User: The target is a bacterial uroporphyrin-III C-methyltransferase, with this sequence: MTLMLKRVYDAPGPEDGFRVLVDRLWPRGVSKEAAKVDLWLKEVAPSPDLRKFFNHDPERWEEFRSLYTKELEANSAVDTIRERMREGDVTLVYAARDRAINHAAVLAAFIERSGEVR

The starting design is a 71-residue minibinder: QPPEYDPEYYQNEYEYFVELFMRDPEAGRAYIYQYLKNMGAGGFDNPYSEEEILELLEEFREVAEERKRQQ

In silico complex, binder last:
Amino acid sequence: MTLMLKRVYDAPGPEDGFRVLVDRLWPRGVSKEAAKVDLWLKEVAPSPDLRKFFNHDPERWEEFRSLYTKELEANSAVDTIRERMREGDVTLVYAARDRAINHAAVLAAFIERSGEVR
Amino acid sequence: QPPEYDPEYYQNEYEYFVELFMRDPEAGRAYIYQYLKNMGAGGFDNPYSEEEILELLEEFREVAEERKRQQ
Repeated sequence: MTLMLKRVYDAPGPEDGFRVLVDRLWPRGVSKEAAKVDLWLKEVAPSPDLRKFFNHDPERWEEFRSLYTKELEANSAVDTIRERMREGDVTLVYAARDRAINHAAVLAAFIERSGEVR
Repeated sequence: QPPEYDPEYYQNEYEYFVELFMRDPEAGRAYIYQYLKNMGAGGFDNPYSEEEILELLEEFREVAEERKRQQ
């Protein structure tokens, strides 16, 4: 019942548990067989507007985190990940080169926190 | 001819597609359309609907134009 992050280009391992790709686009150069992704959950990826806004600009990272968190609050696809976590370990798989500044890190943090009361 | 994709050079595939649009919008659009239609999901069947592909292409075009204005 652990939530982990792993870049798709790193080798899969049995410690990964259920592997969920959380990108909108399938990673180029990686076959379905090589990636060992159990579920491609593209519905949880940031919206088109937010992808255009951020475009991996480090100066926009904090605003991106806030806006993507708000999208996730309204996104029922997150429940698919939570359900799998009740059954075992889950790894969020992503393609971005920057292992810290990426949407998968925001998603993982969101899932591990209580939802915000408004 | 489009440059080869290198996952250690580009931040992600999104950045690669934006660069293709920046280099040659017409050729970039055609290449990405065919790639997403036929090859873009690692062996999954029907991974992107036609509507999804067209929406992604417009998104890449818009980002490329904005980036050109910043250069």

Where do they meet?

Expert: The site centers on the target loop from R24 to S31, with K32, W40 and K42 on one side, a helix carrying P48, R51 and K52, and a patch around R7, Y9, H56 and R97. It mixes positive charges with greasy side chains. Every structure and outcome here is a computed prediction, untested by experiment.

User: For predicted binding, is the binder's E59D variant an improvement or a regression?

Expert: Neither; it performs on par. E59 lies against target P48 and K52 and forms a salt bridge with R51. The shorter aspartate pairs with K52 instead, apparently an even trade. The starting sequence remains the working design.

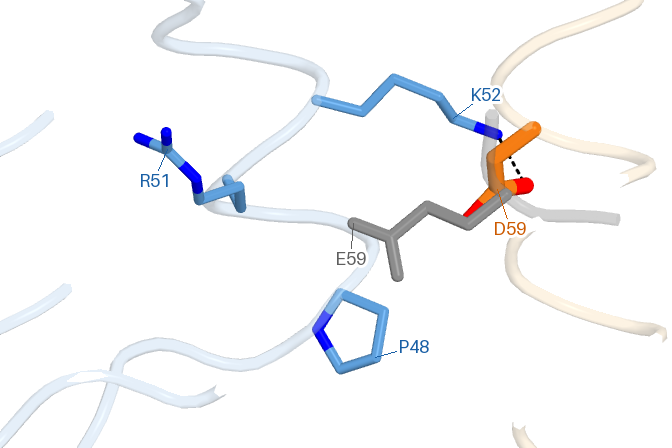
E59D near target P48, R51 and K52, with the old side chain gray, the new one orange and target residues blue. These views use one predicted model apiece and draw its polar contacts as dashes; the discussion ignores those that don't recur across predictions.

User: Is predicted binding lost with Y35E, Y48M and L56Q?

Expert: Yes, it declines. Binder Y48 rests on target L25 and W40 and hydrogen-bonds to the W26 backbone; methionine does neither. E35 gains a salt bridge to target R28 and Q56 a hydrogen bond to R24, but these seem not to make up for the lost packing. The variant is dropped.

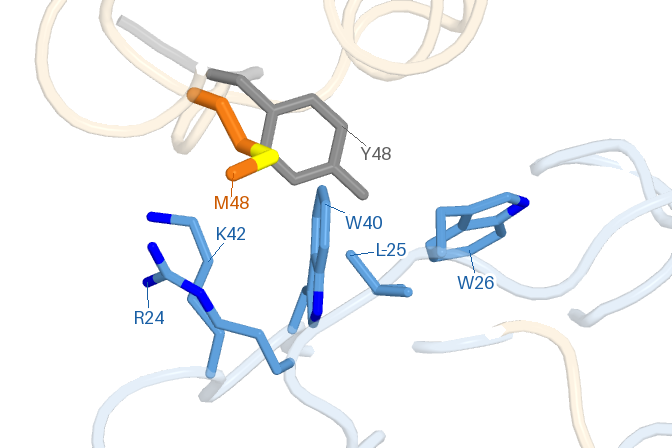
Y48M beside target R24, L25, W26, W40 and K42.

User: Is the modelled effect of E8Q and Y14L on affinity positive, negative or null?

Expert: Negative. Neutral Q8 loses the salt bridge to target R7, and L14 only grazes target R51, where the tyrosine ring lay. Either loss could be responsible, and neither change is kept.

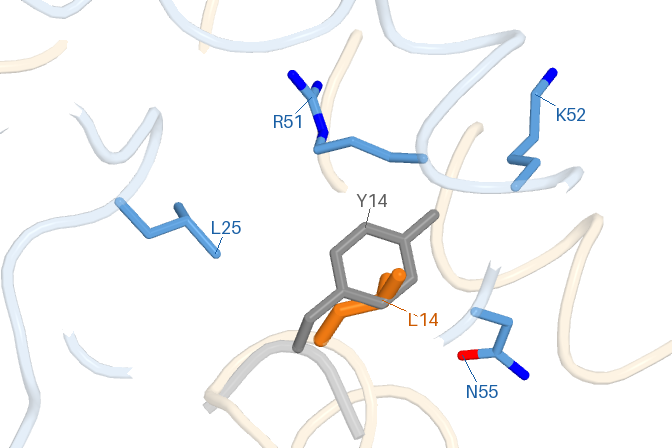
Y14L near target L25, R51, K52 and N55.

User: What would you expect F44W to do to binding?

Expert: Essentially nothing, by the prediction. Both rings nestle against target W26, K32 and W40, so the larger one fits without evident benefit. F44 stays.

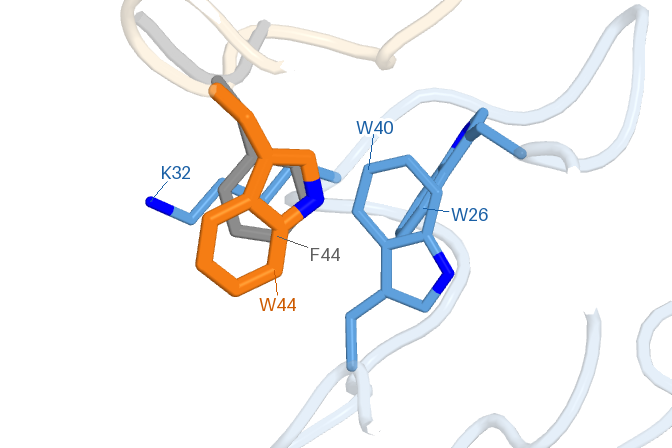
F44W among target W26, K32 and W40.

User: Are N12T, A41L and Y48I a predicted improvement or regression?

Expert: A large regression. T12 gives up the hydrogen bond to target H56, L41 loses alanine's contact with target W40, and I48 loses tyrosine's hold on L25, W26 and W40. Binder P47 also leaves W40, so weakened packing around that tryptophan is a plausible cause. All are discarded.

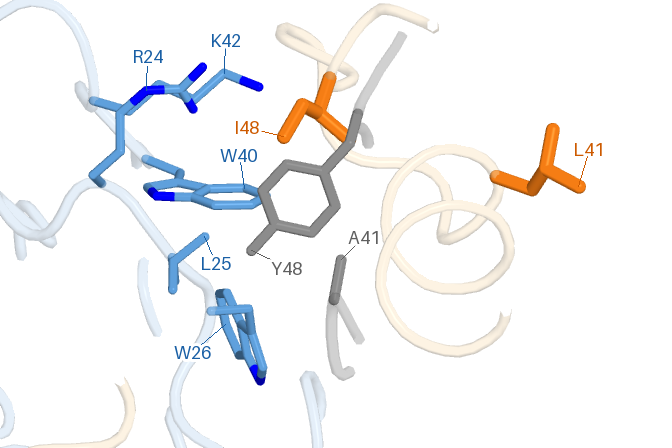
Y48I and A41L with target R24, L25, W26, W40 and K42.

User: Do A41M and F60Y cost any computed binding?

Expert: Yes, it declines. M41 finds no lasting contact, and binder F44 comes away from target W40. Position 60 just brushes target L25 with either ring. This hints that 41 suits a small residue, though F60Y could contribute. The working design stands.

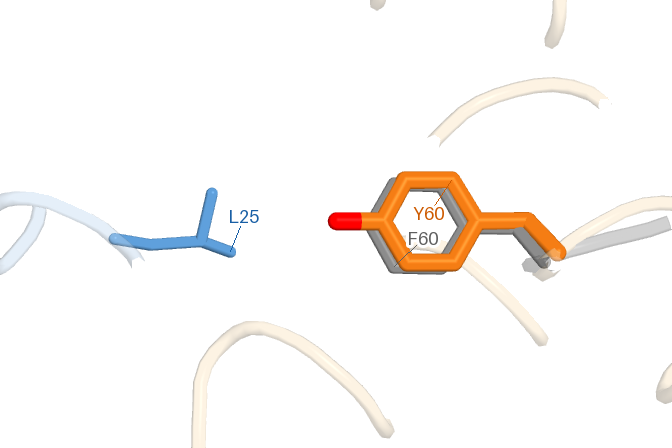
F60Y next to target L25.

User: What is the predicted effect of E8V and A41Y on affinity?

Expert: Negative. V8 keeps the backbone hydrogen bond to target R97 but cannot pair with R7, and binder P7 loses target R7 and Y9. Y41, like the other bulky replacements there, misses target W40. Both are set aside.

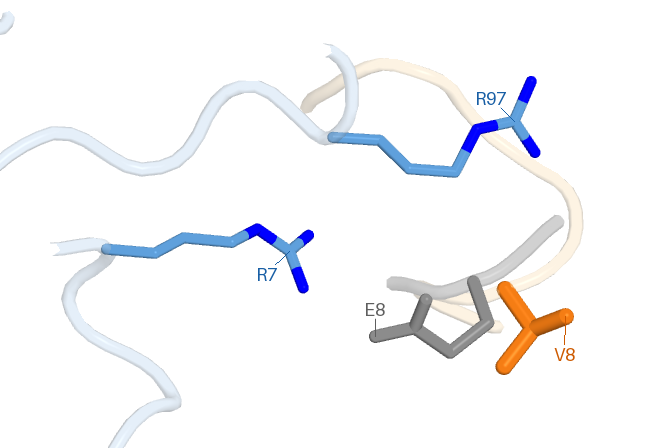
E8V near target R7 and R97.

User: What binding outcome would you anticipate from Y5F, E13T and G28A?

Expert: A predicted improvement. Binder F5 adds target Y9 to its contact with R28. T13 keeps the hydrogen bond to the R28 backbone and also reaches target L25, probably through its methyl group. A28 has no lasting target contact, though alanine may steady its helix. Nearby, binder Y35 gains a bond to the target's W26 backbone, while Y48 switches to that of R24. The credit cannot be divided, and all three enter the working design.

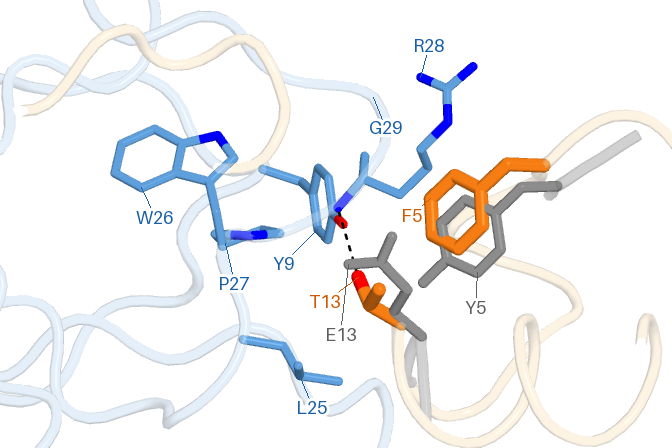
E13T and Y5F with target Y9, L25, W26, P27, R28 and G29.

User: Is the binder's Y9K a step forward or back in modelled binding?

Expert: Neither; it is about level. This position bonds to target R97 through its backbone, which lysine does equally well. The tyrosine is retained.

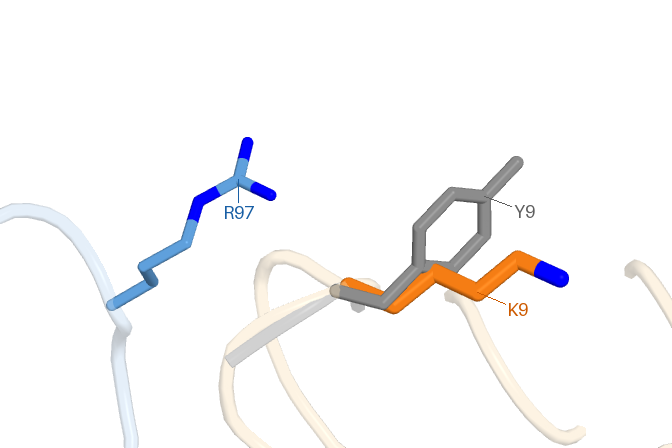
Y9K beside target R97.

User: Does predicted binding suffer with Y16L, Y35I and E52K?

Expert: Yes, severely, and the variant cannot be placed reliably on the target. In the working design, binder Y16 and Y35 flank target R28, Y35 bonds to that loop's backbone, and E52 pairs with target R24. Removing both rings and putting a positive charge near R24 could each hurt, but the new contacts are unknown. Nothing carries forward.

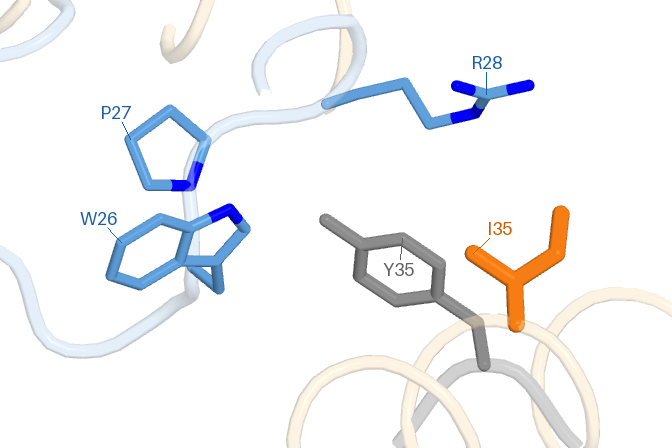
Y35I, overlaid on the working design's pose, with target W26, P27 and R28.

User: Is the computed effect of Q11A and N12S on affinity positive, negative or null?

Expert: Positive. A11 keeps glutamine's contact with target H56 and its backbone pairing with R97. N12 by now only skims H56, and S12 does likewise. The contacts do not explain the gain; smaller side chains may simply let this loop settle more easily. Both join the working design.

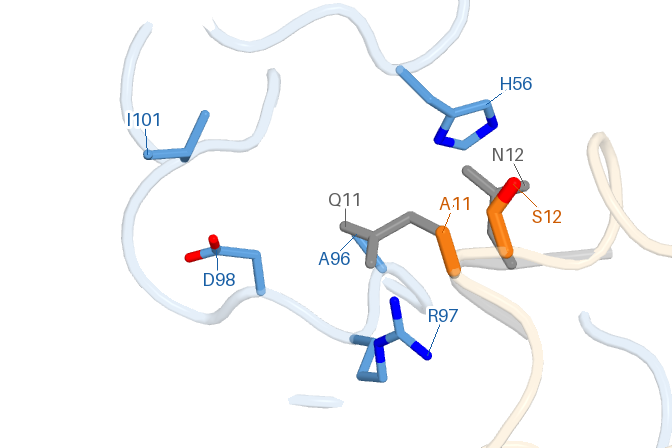
Q11A and N12S near target H56, A96, R97, D98 and I101.

User: How would you expect binding to respond to A11R and Y14F?

Expert: With a steep predicted decline. R11 loses target H56 and the backbone pairing with R97, perhaps because it is long and positive beside target arginines. F14 keeps target L25 but loses R51. The binder shifts, and its Y35 lets go of target W26 and P27. Neither change is adopted.

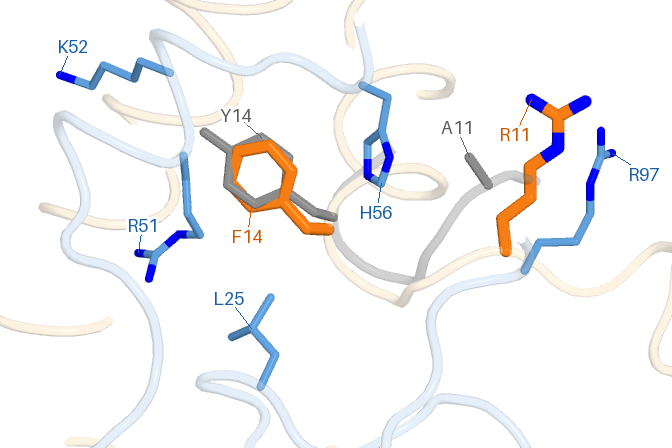
A11R and Y14F with target L25, R51, K52, H56 and R97.

User: Is M39P an improvement or a regression in predicted binding?

Expert: An improvement. Methionine touches target W26 and bonds to K32 through its backbone; proline lies against both W26 and W40. Binder G40 takes over the bond to K32, and P47 settles on target W40 and K42, displacing N46 from the latter. Proline's ring suits aromatic faces and probably stiffens the loop. It joins the working design.

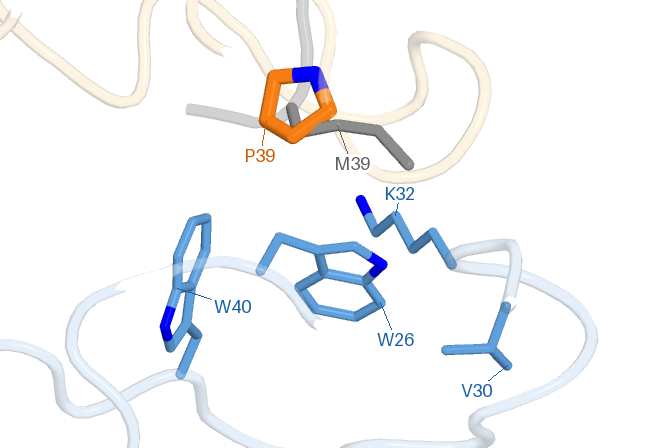
M39P beside target W26, V30, K32 and W40.

User: Is any modelled binding lost with E8A and Y9F?

Expert: Yes, it declines. Both positions keep their backbone bonds to target R97, but A8 has no salt bridge to target R7. Since binder position 9 tolerates even lysine, the missing charge is the likelier cause. The pair is dropped.

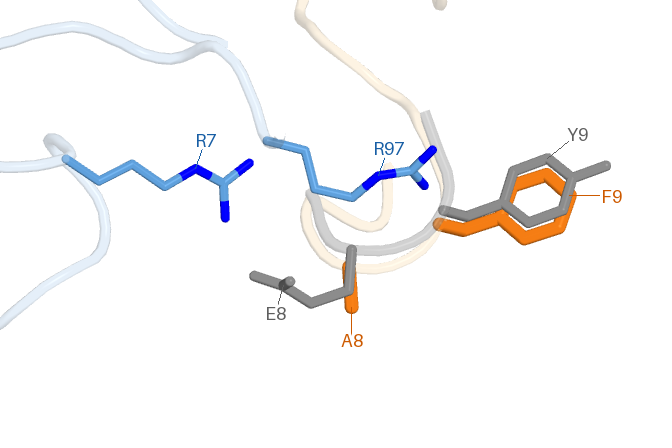
E8A and Y9F near target R7 and R97.

User: Which way do A11E and V63Q move predicted affinity?

Expert: Downward. E11 adds a salt bridge to target R97 and hydrogen bonds to the R97 and D98 backbone. Q63 still touches target K52, while binder E59 loses target P48. The contacts give no clear reason, though burying a charge can cost more than its bonds return. A11 and V63 stay.

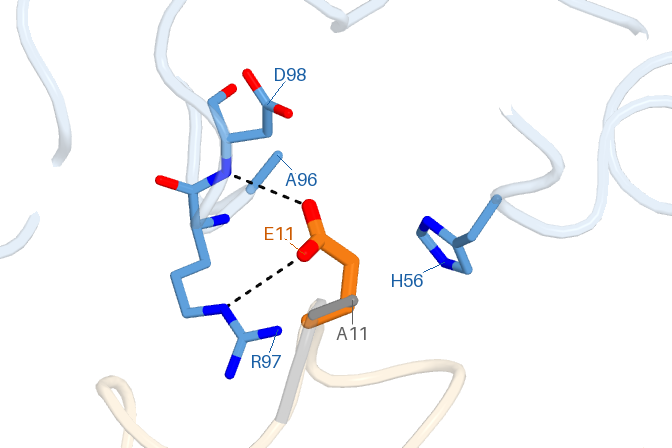
A11E among target H56, A96, R97 and D98.

User: What would you anticipate for binding with F5E, Y9D and T13W?

Expert: A large predicted decline. E5 abandons the ring's packing against target Y9, R28 and G29, and D9 loses the backbone bond to R97. W13 still touches target R28 but loses its backbone and L25. Binder P7 and E8 shed hydrogen bonds too, suggesting the whole N-terminal stretch loosens. The working design is unchanged.

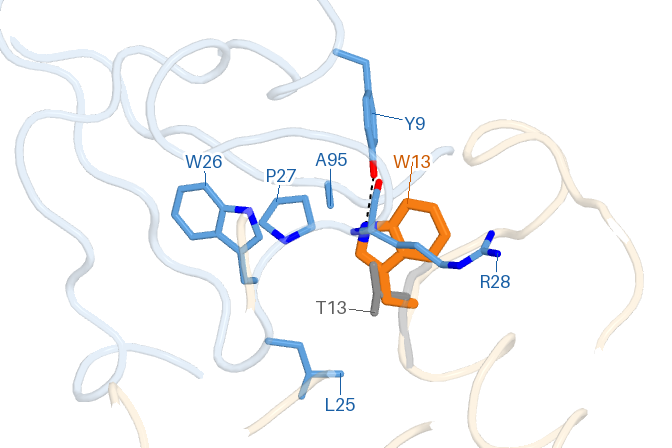
T13W with target Y9, L25, W26, P27, R28 and A95.

User: Do E8D and Y31Q raise or lower computed binding?

Expert: Neither; they perform on par. D8 keeps the salt bridge to target R7 while losing the backbone bond to R97, and Q31 gives up tyrosine's hydrogen bond to target R28. Both bonds look dispensable, and the result fits charge being what matters at 8. The changes are not carried forward.

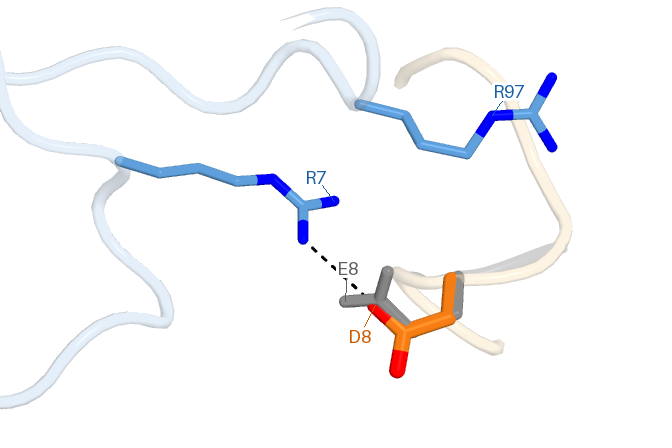
E8D near target R7 and R97.

User: Is binding predicted to weaken with Y48A and E59D?

Expert: Yes. A48 loses tyrosine's contacts with target R24 and W40, and binder G40 and P47 lose theirs with target K32, W40 and K42. D59 pairs with target K52 but sits near the like-charged D49. E59D alone is neutral in the starting design, which points toward Y48A without proving it. Both are left out.

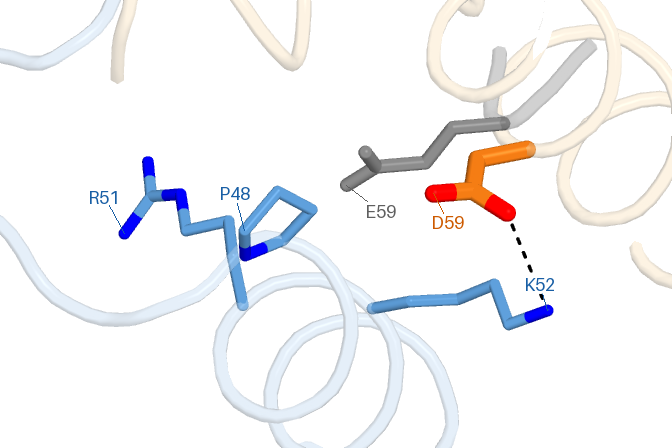
E59D beside target P48, R51 and K52.

User: What is the modelled effect of F5H, Y35I and E59D on affinity?

Expert: Negative. H5 scarcely reaches target R28, I35 loses tyrosine's bonds to the target backbone from W26 to R28, and D59 again approaches target D49. Other binder residues move onto R28, apparently without compensating. The working design stays.

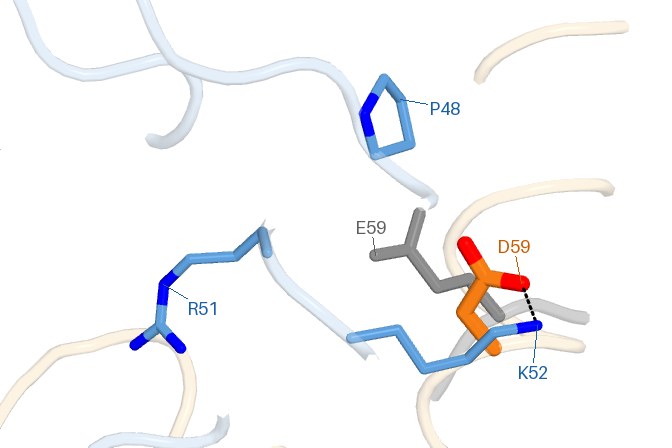
E59D with target P48, R51 and K52.

User: Which design is best overall?

Expert: The one carrying Y5F, Q11A, N12S, E13T, G28A and M39P. Its predicted binding is far better than the start's, and its interface is modelled with confidence: QPPEFDPEYYASTYEYFVELFMRDPEAARAYIYQYLKNPGAGGFDNPYSEEEILELLEEFREVAEERKRQQ

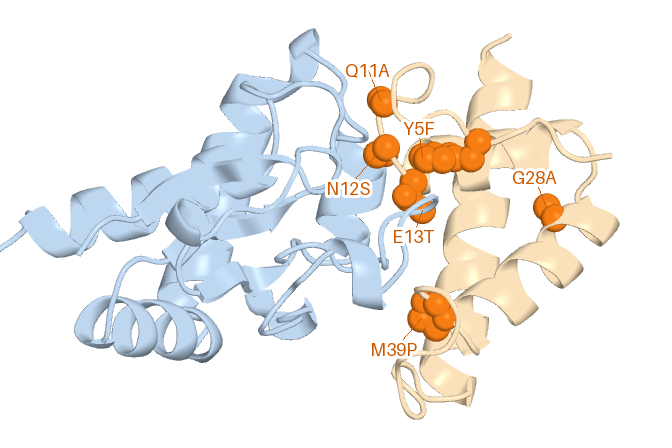
The final complex, with the target pale blue, the binder pale orange and side chains that differ from the start as orange spheres.

User: What does this target want from a binder?

Expert: The predictions favor aromatic rings around the target's R24 to G29 loop: binder F5, Y16 and Y35 against R28, and Y14 and F17 against L25. Tyrosines at 35 and 48 also hydrogen-bond to that loop's backbone, as does the compact T13. Target W26 and W40 suit proline at 39 and an aromatic at 44, with P47 and Y48 helping to cover W40.

Acidic residues are favored opposite the target's positive charges: glutamate or aspartate at 8 for R7, E52 for R24, and E59 and E62 for R51 and K52. Small residues at 11 and 12 fit beside target H56, while binder positions 8, 9 and 11 hold R97 through their backbone.

The predictions argue against bulk at 13 or 41, long charged side chains at 11, losing the acid at 8 or 52, and replacing F5, Y35 or Y48 with less suitable packing partners such as glutamate, isoleucine or alanine. These warnings come from combined changes, so each is an inference. Extra polar bonds alone do not assure better predicted binding.